Fitting a nanobody to the strand surface of a DUF1934 protein

The site on this DUF1934 domain-containing protein from Bacillaceae poses a problem of mixed chemistry. Its strands and loops set hydrophobic and aromatic side chains beside acidic, basic and polar groups. A binder has to cover nonpolar surface while giving any polar group it buries a partner to replace the water it loses.

The target sequence is: MAQPLKKSVHVRLKSTICHPNVEKETFDIETTGELTLKGNQSYLVYEEVQDEKIVRTTVKLGGKSALILRSGGVKMRLPFESGELQTGSYDTDYGTLMITTNTTHLHFEDGYFHVEYELLINDEVAGTYTLELIYTEAD

The starting nanobody (VHH) is: EVQLVESGGGLVQPGGSLTLSCAASGFSISRYFLAWYRQAPGKKRELVAYIMVSGSTGYMKSVKGRFTISRDNAKNSVYLQMNSLRAEDTAVYYCAALNLLTFTDYWGQGTLVTVSS

This is the structural model for those sequences.
């Protein structure tokens, strides 16, 4: 088994949500993170400040699927596989919300991750998302 | 300062009604998924009702038809109308606001509802 390769990266995150019948909302930030390459898997970890809270995100990429884990406020699990309904969760210290992801587009390659998905709660669309990450090796 | 403040809890007889209110300050609820959770003594906190940004609602099975969640974005408030109350509805009720884009949440301190003869 190959040893993990770690490197520091600059990360640009652009996330867009469109709620039914509501104007879309976009979030665009730059931060730093760490990329770990282990076998056929890539792990990108970065932090962001949201509403005065530090949110830590791990993006796991491998095969034909992706997984986003978030912590520091809402502990969130978002699984993605193109053309598949996947069960995820938003989990807080105070309560849990079970969610479903419907992935309509999933593409990743070195330095780039792009997913488009619907988030469903109780079989109803809560929002339609586009998430794009660009990450480049830091000097 | 960001706050959610619940009010309207109290003692009520079985079959009675209460309206819970939750007022937000320091942020706008308009882009938040809003929910009421409850926690009975010795039990895990459970989702009771939610209302999406779009206005669509959902309820746990035991309260559907008896409880109604609503939001008033202009008043920055969310409400839970509880009718036909039962002893099993006795709990501390918590208001929650979850931002599904920024991955942050806010919670109130709770308001006690006691349903007793």

Every structure and outcome here is a computed prediction, and none comes from measurement. Residues are numbered sequentially along each chain, not by an antibody scheme. Mutations are always in the binder, and each variant is built on and compared with the best design so far.

At the outset, the binder's CDR3 loop reaches across target residues including Phe27, Met76 and Tyr90. CDR1 and CDR2 meet around target Ile121, and the framework lies against target Tyr94 to Thr96.

1. Leucine 101 goes to arginine and threonine 102 to proline, both in CDR3. The leucine rests on target Ser15, Ile17, Glu25 and Phe27, while the threonine grazes Gln50. Predicted affinity falls sharply, and no reliable binding pose emerges. A charge on a partly hydrophobic patch could be responsible, as could proline's restriction of the backbone.

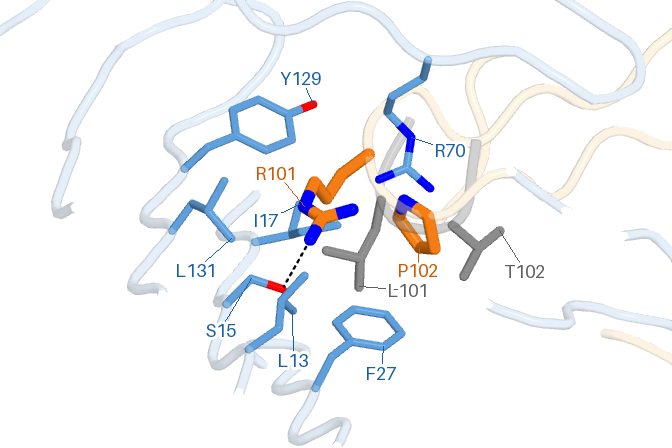
Leucine 101 to arginine and threonine 102 to proline are shown with old side chains in gray, new ones in orange, and target residues, including Ile17, Phe27 and Arg70, in blue. These views use one predicted model apiece and draw its polar contacts as dashes; the text follows the consensus of the predictions, so the two can differ.

2. Arginine 31 to tyrosine in CDR1 comes with tyrosine 106 to asparagine in CDR3. The arginine hydrogen-bonds to the backbone of target Glu23 and touches Glu25, and the old tyrosine bonds to target Asp51. Predicted affinity falls. Tyr31 lies against target His19, Val22 and Glu25, while Asn106 hardly reaches Asp51 and Lys53. The new packing probably fails to repay two lost hydrogen bonds.

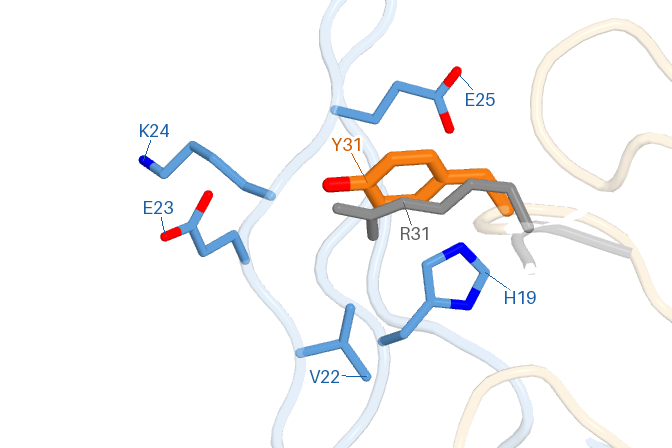
Arginine 31 to tyrosine appears beside target His19, Val22, Glu23 and Glu25.

3. Methionine 52 in CDR2 changes to phenylalanine, and phenylalanine 103 in CDR3 to tryptophan. The methionine covers target Ile121, Glu124 and Ala126, and the old phenylalanine meets target Arg70, Met76 and Tyr90. Predicted affinity rises, and both mutations are carried forward. Phe52 keeps the same partners, while Trp103 contacts target Met76, Tyr90 and Leu119 and bonds to Tyr90 through its backbone. Binder Thr102 and Asp105 also gain hydrogen bonds. Larger aromatics may fill the surface better, though neither mutation can be credited alone.

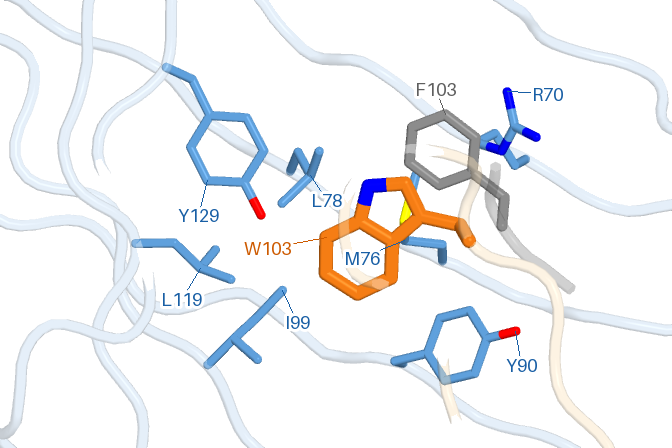
Phenylalanine 103 to tryptophan is drawn among target Arg70, Met76, Tyr90 and Leu119.

4. This variant takes valine 53 to tyrosine in CDR2 and aspartate 105 to isoleucine in CDR3. The valine touches target His19 and Val22, and the aspartate hydrogen-bonds to target Tyr90. The result is a steep fall in predicted affinity. Tyr53 retains only His19, and Ile105 meets target Thr92 instead of Tyr90. The lost bond and a poorer fit at the target loop may both contribute.

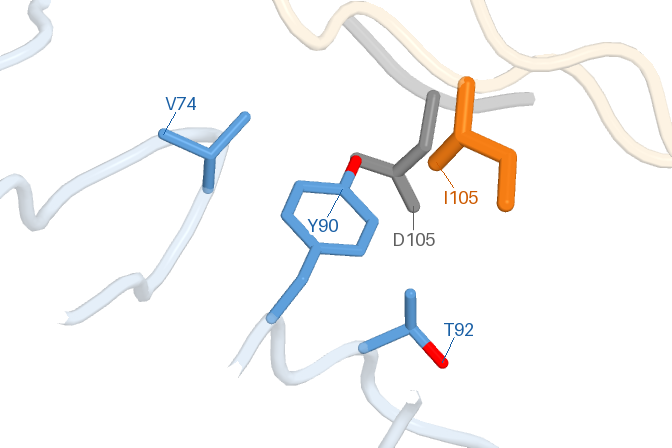
Aspartate 105 to isoleucine is shown with target Val74, Tyr90 and Thr92.

5. In CDR3, leucine 100 goes to tyrosine and tyrosine 106 to tryptophan. The leucine contacts target Leu119 and makes a backbone hydrogen bond to Tyr129, while binder Tyr106 bonds to target Asp51. Predicted affinity falls a long way, and the binder cannot be placed with confidence. Either larger ring might crowd the interface.

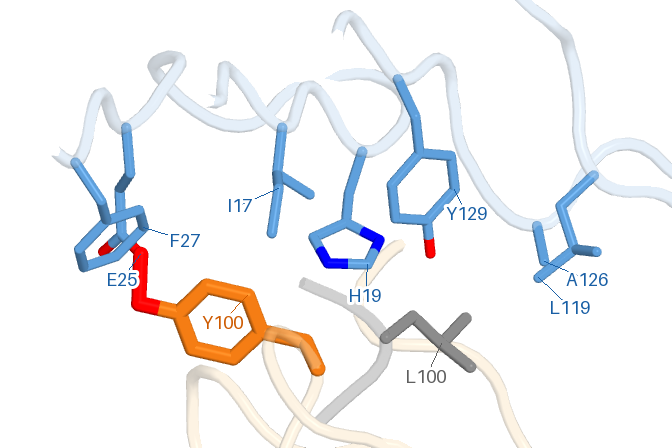
Leucine 100 to tyrosine appears near target Ile17, His19, Leu119 and Tyr129.

6. Leucine 100 to tyrosine is now paired with threonine 102 to asparagine. The leucine sits against target Leu119, and the threonine touches target Phe27 while its backbone bonds to Gln50 and Arg70. Again predicted affinity falls sharply, with no dependable pose. The shared Tyr100 is the natural suspect, although it is never tested alone.

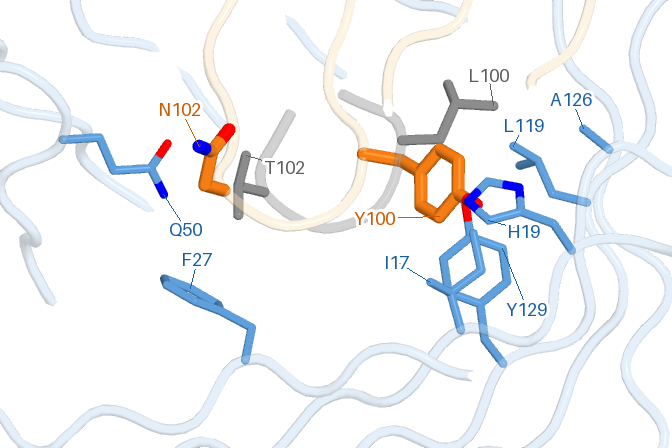
Leucine 100 to tyrosine and threonine 102 to asparagine are overlaid on the earlier design's pose, with target Phe27, Gln50, Leu119 and Tyr129.

7. Arginine 31 changes to isoleucine, and threonine 104 in CDR3 to phenylalanine. The arginine forms a salt bridge with target Glu25 and bonds to the Glu23 backbone, and the threonine hydrogen-bonds to target Gln50. Predicted affinity falls heavily. Ile31 still touches Glu25, and Phe104 lies on target Gln50 and Asp51. Both now cover polar groups without bonding to them, which is probably costly.

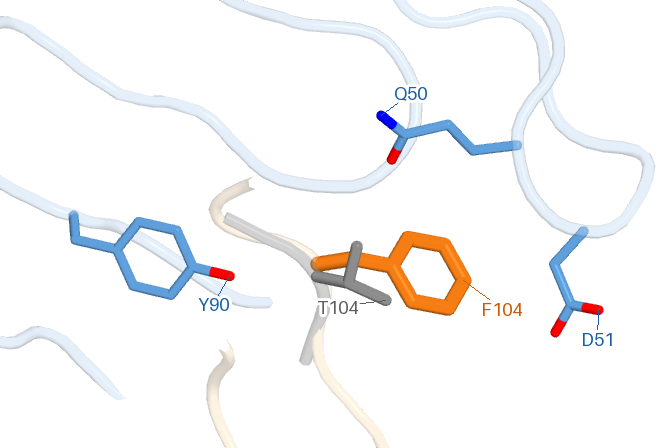
Threonine 104 to phenylalanine is drawn with target Gln50, Asp51 and Tyr90.

8. Aspartate 105 to serine is a single mutation, at a residue that touches and hydrogen-bonds to target Tyr90. Predicted affinity rises, making this the best design so far. Serine preserves both interactions, and binder Trp103 gains contact with target Ile99. A small neutral group likely supplies the bond without the cost of stripping water from a carboxylate.

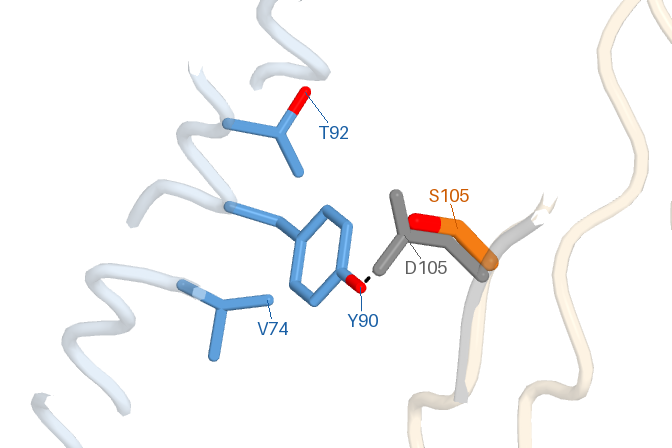
Aspartate 105 to serine appears beside target Val74, Tyr90 and Thr92.

9. Leucine 101 goes to lysine and tyrosine 106 to leucine. Leu101 spans target Ser15 to Ile17 and Glu25 to Phe27, and the tyrosine leans on target Asp51. There is a large fall in predicted affinity, and the pose becomes uncertain. The parallel with arginine suggests that position 101 tolerates positive charge poorly, though both variants carry a second mutation.

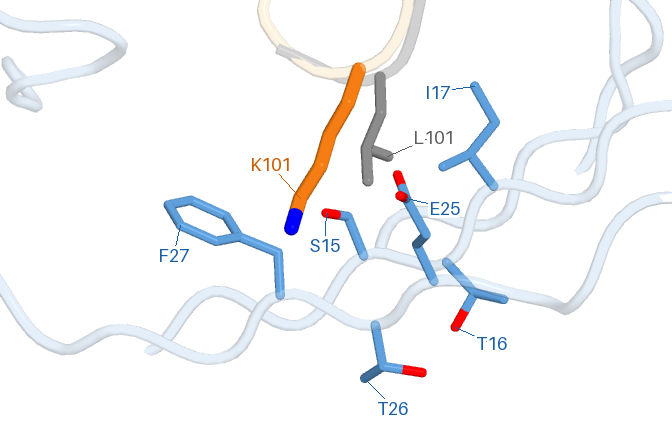
Leucine 101 to lysine is shown against target Ser15, Ile17, Glu25 and Phe27.

10. Leucine 101 to valine, alone, shortens the side chain spanning those two target strands. Predicted affinity is essentially unchanged, and leucine stays. Valine gives up target Thr16 and Thr26 but holds Ser15, Ile17, Glu25 and Phe27. Binder Arg31 moves its salt bridge to target Glu23, and binder Asn99 bonds to Glu25. A smaller hydrophobic residue seems sufficient, perhaps helped by these adjustments.

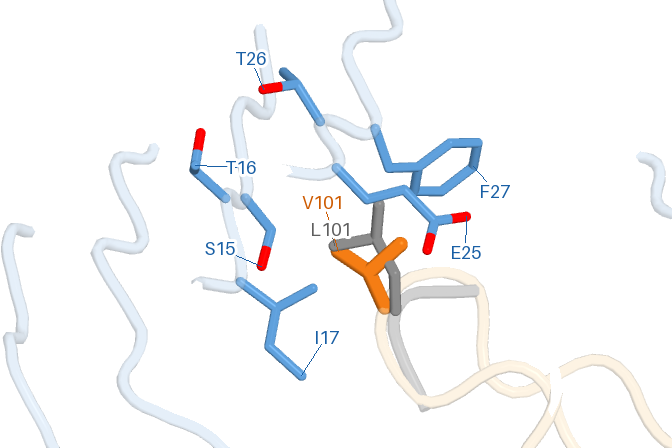
Leucine 101 to valine is drawn with target Ser15 to Ile17 and Glu25 to Phe27.

11. Phenylalanine 33 to tyrosine in CDR1 accompanies leucine 101 to glycine. The phenylalanine covers target Leu97 and Ile121, and the leucine bridges the two strands. Predicted affinity falls steeply. Tyr33 loses Leu97, Gly101 only brushes target Ile17 and Phe27, and binder Arg31 loses its salt bridge. Reduced hydrophobic packing at one or both sites is the likely cause.

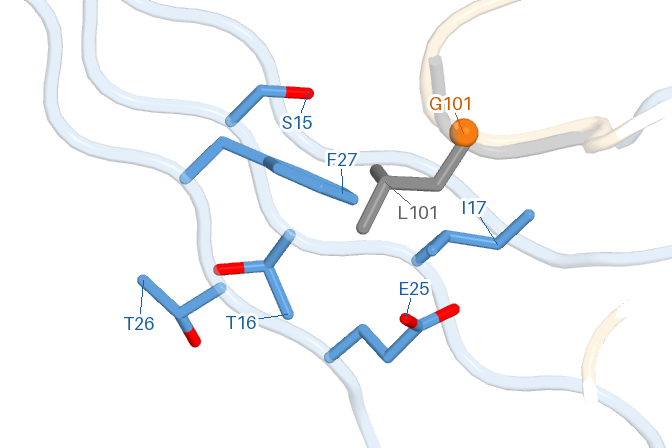
Leucine 101 to glycine appears with target Ser15, Ile17, Glu25 and Phe27.

12. Tryptophan 103 goes to threonine and threonine 104 to serine. The tryptophan nestles among target Met76, Tyr90, Ile99 and Leu119, whereas Thr104 only skims target Gln50, Asp51 and Tyr90. Predicted affinity falls far below that of the best design so far. Thr103 shifts toward target Arg70, Gly73 and Val74 while keeping Met76, Ser104 bonds to Asp51 and Tyr90, and hydrogen bonds to target Thr96 and Tyr129 disappear. The rearranged contacts apparently cannot replace the large ring.

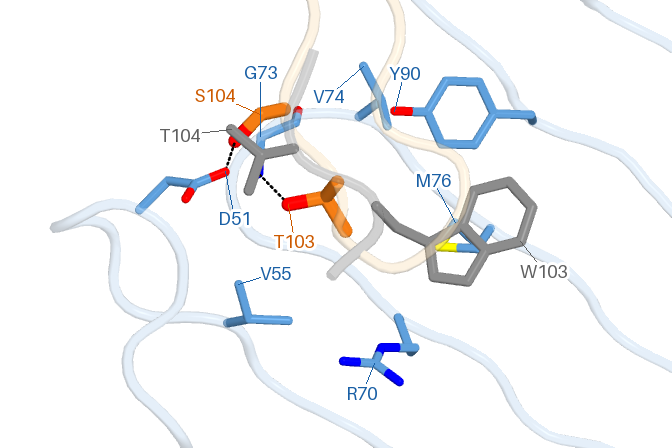
Tryptophan 103 to threonine and threonine 104 to serine are shown among target Asp51, Arg70, Val74, Met76 and Tyr90.

13. Threonine 102 to glutamine joins tryptophan 103 to aspartate. The threonine contacts target Phe27 and Gln50, and the tryptophan occupies the hydrophobic patch around target Met76. Predicted affinity falls sharply, leaving no trustworthy pose. Putting a small charged group where the indole sits is a plausible cause, though the glutamine may contribute.

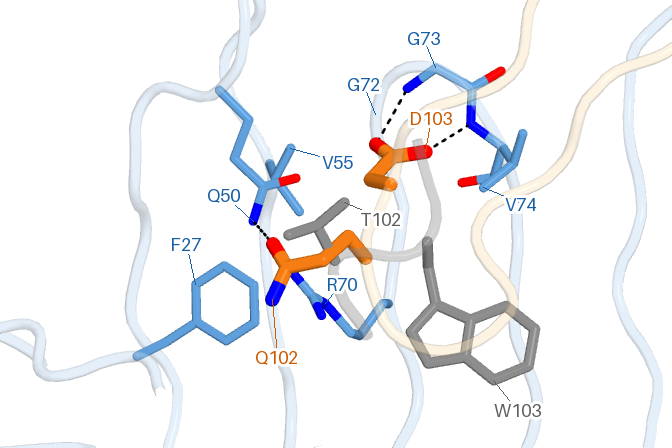
Tryptophan 103 to aspartate and threonine 102 to glutamine appear with target Phe27, Gln50, Arg70 and Val74.

14. Within CDR3, leucine 98 changes to isoleucine and threonine 102 to leucine. Leu98 touches target Tyr90, and the threonine meets target Phe27 and bonds through its backbone to Gln50. Predicted affinity rises, so both mutations are kept. Ile98 adds target Leu97, while Leu102 retains the old contacts and makes a backbone bond to target Arg70. Better nonpolar coverage may explain the gain, but the two contributions cannot be separated.

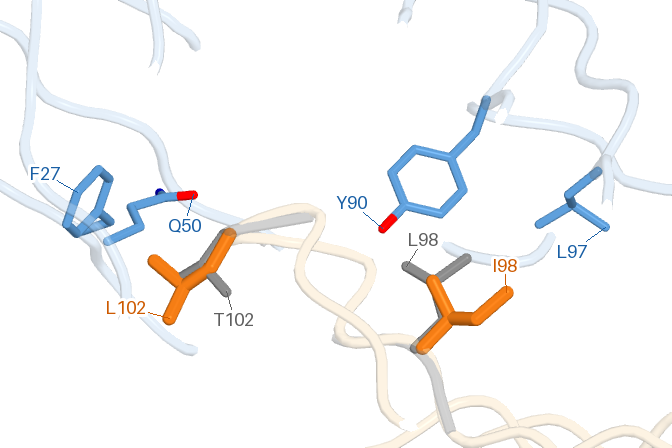
Threonine 102 to leucine and leucine 98 to isoleucine are drawn with target Phe27, Gln50, Tyr90 and Leu97.

15. Tryptophan 103 to glutamate, by itself, replaces the ring that contacts target Met76, Tyr90, Ile99 and Leu119. The fall in predicted affinity is large, and no convincing pose is found. This time the effect belongs to position 103 alone, probably because a carboxylate suits these hydrophobic neighbors poorly.

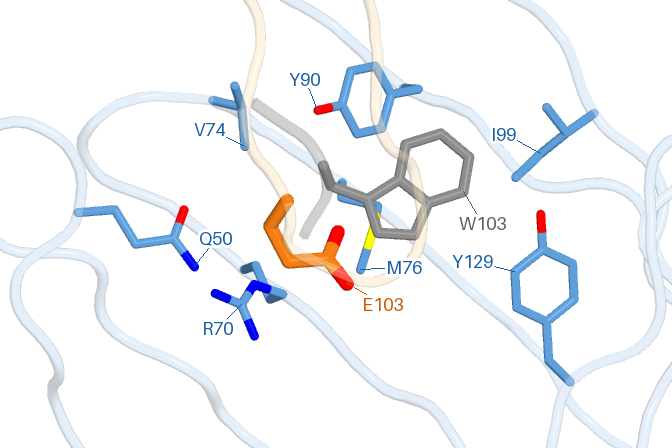
Tryptophan 103 to glutamate is shown near target Arg70, Met76, Tyr90 and Ile99.

16. Leucine 101 goes to methionine, and serine 105 back to aspartate. The leucine lies across the strands bearing target Ile17 and Phe27, and the serine bonds to target Tyr90. Predicted affinity falls. Both new residues keep the old partners, and Asp105 adds target Thr92, so the contacts do not explain the loss. Variant 8 points toward the aspartate without clearing the methionine.

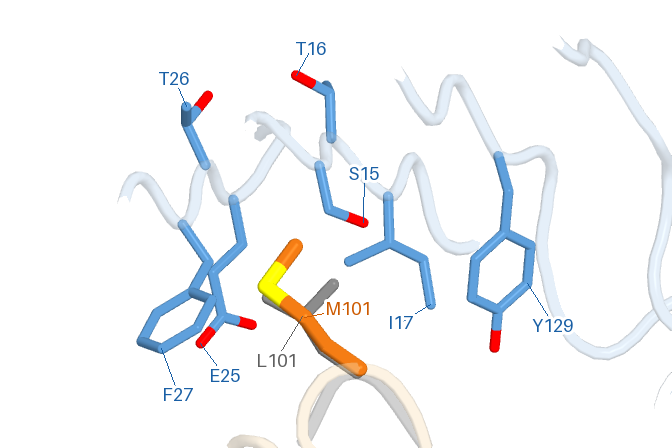
Leucine 101 to methionine appears beside target Ile17, Glu25, Phe27 and Tyr129.

17. Tyrosine 50 to arginine in CDR2 is combined with leucine 100 to phenylalanine. The tyrosine touches target Ile121 and hydrogen-bonds to Asn122, and the leucine's backbone bonds to target Tyr129. With this pair, predicted affinity falls. Arg50 forms a salt bridge with target Glu124, and Phe100 keeps the backbone bond while reaching target Leu97, Leu119, Ile121 and Ala126. Binder Phe33, however, loses Ile121. That loss and the missing tyrosine contacts may outweigh the additions.

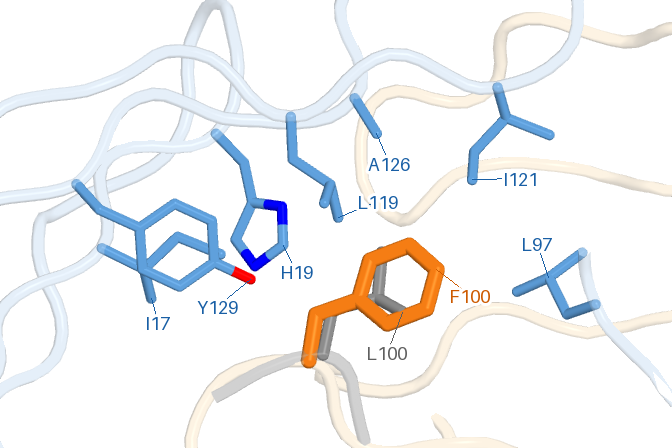
Leucine 100 to phenylalanine is drawn among target Leu97, Leu119, Ile121, Ala126 and Tyr129.

The best design overall is variant 14. It carries methionine 52 to phenylalanine, leucine 98 to isoleucine, threonine 102 to leucine, phenylalanine 103 to tryptophan and aspartate 105 to serine. Its predicted affinity is far above that of the start, and its interface is modelled with confidence.

Its sequence is: EVQLVESGGGLVQPGGSLTLSCAASGFSISRYFLAWYRQAPGKKRELVAYIFVSGSTGYMKSVKGRFTISRDNAKNSVYLQMNSLRAEDTAVYYCAAINLLLWTSYWGQGTLVTVSS

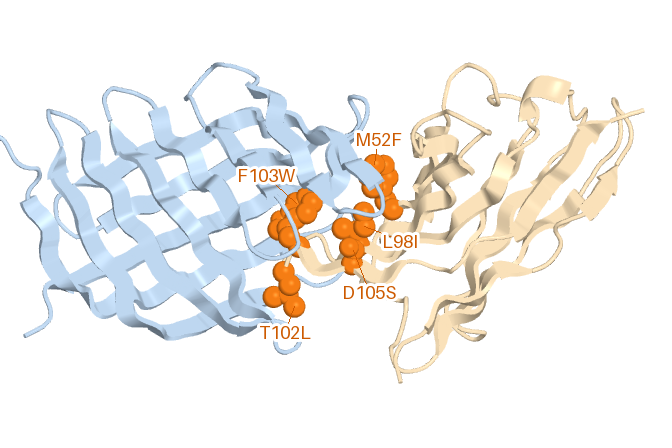
The whole final complex shows the target in pale blue and the binder in pale orange, with side chains that differ from the start as orange spheres.

Against this target, the predictions favor a largely hydrophobic CDR3. Binder position 103 suits a large aromatic, with tryptophan reaching target Met76, Tyr90, Ile99 and Leu119. Position 101 suits leucine or valine over target Ile17 and Phe27, and position 105 a small neutral hydrogen-bonding residue beside target Tyr90. Binder Phe52, Ile98 and Leu102 fit the nonpolar pattern, though each is supported only as half of a pair.

Around this center, the favored designs keep binder Phe33 and Tyr50 on target Ile121, the Leu100 backbone bonded to target Tyr129, and framework Tyr37, Arg45 and Trp107 along target Tyr94 to Thr96. They also keep polar partners for polar groups, with binder Arg31 at target Glu25 and binder Thr104 at target Gln50. The predictions argue most directly against an acidic residue at 103. On the weaker evidence of paired mutations, they also disfavor a small residue there, positive charge or glycine at 101, tyrosine at 100, and hydrophobic replacements at 31, 104 and 105.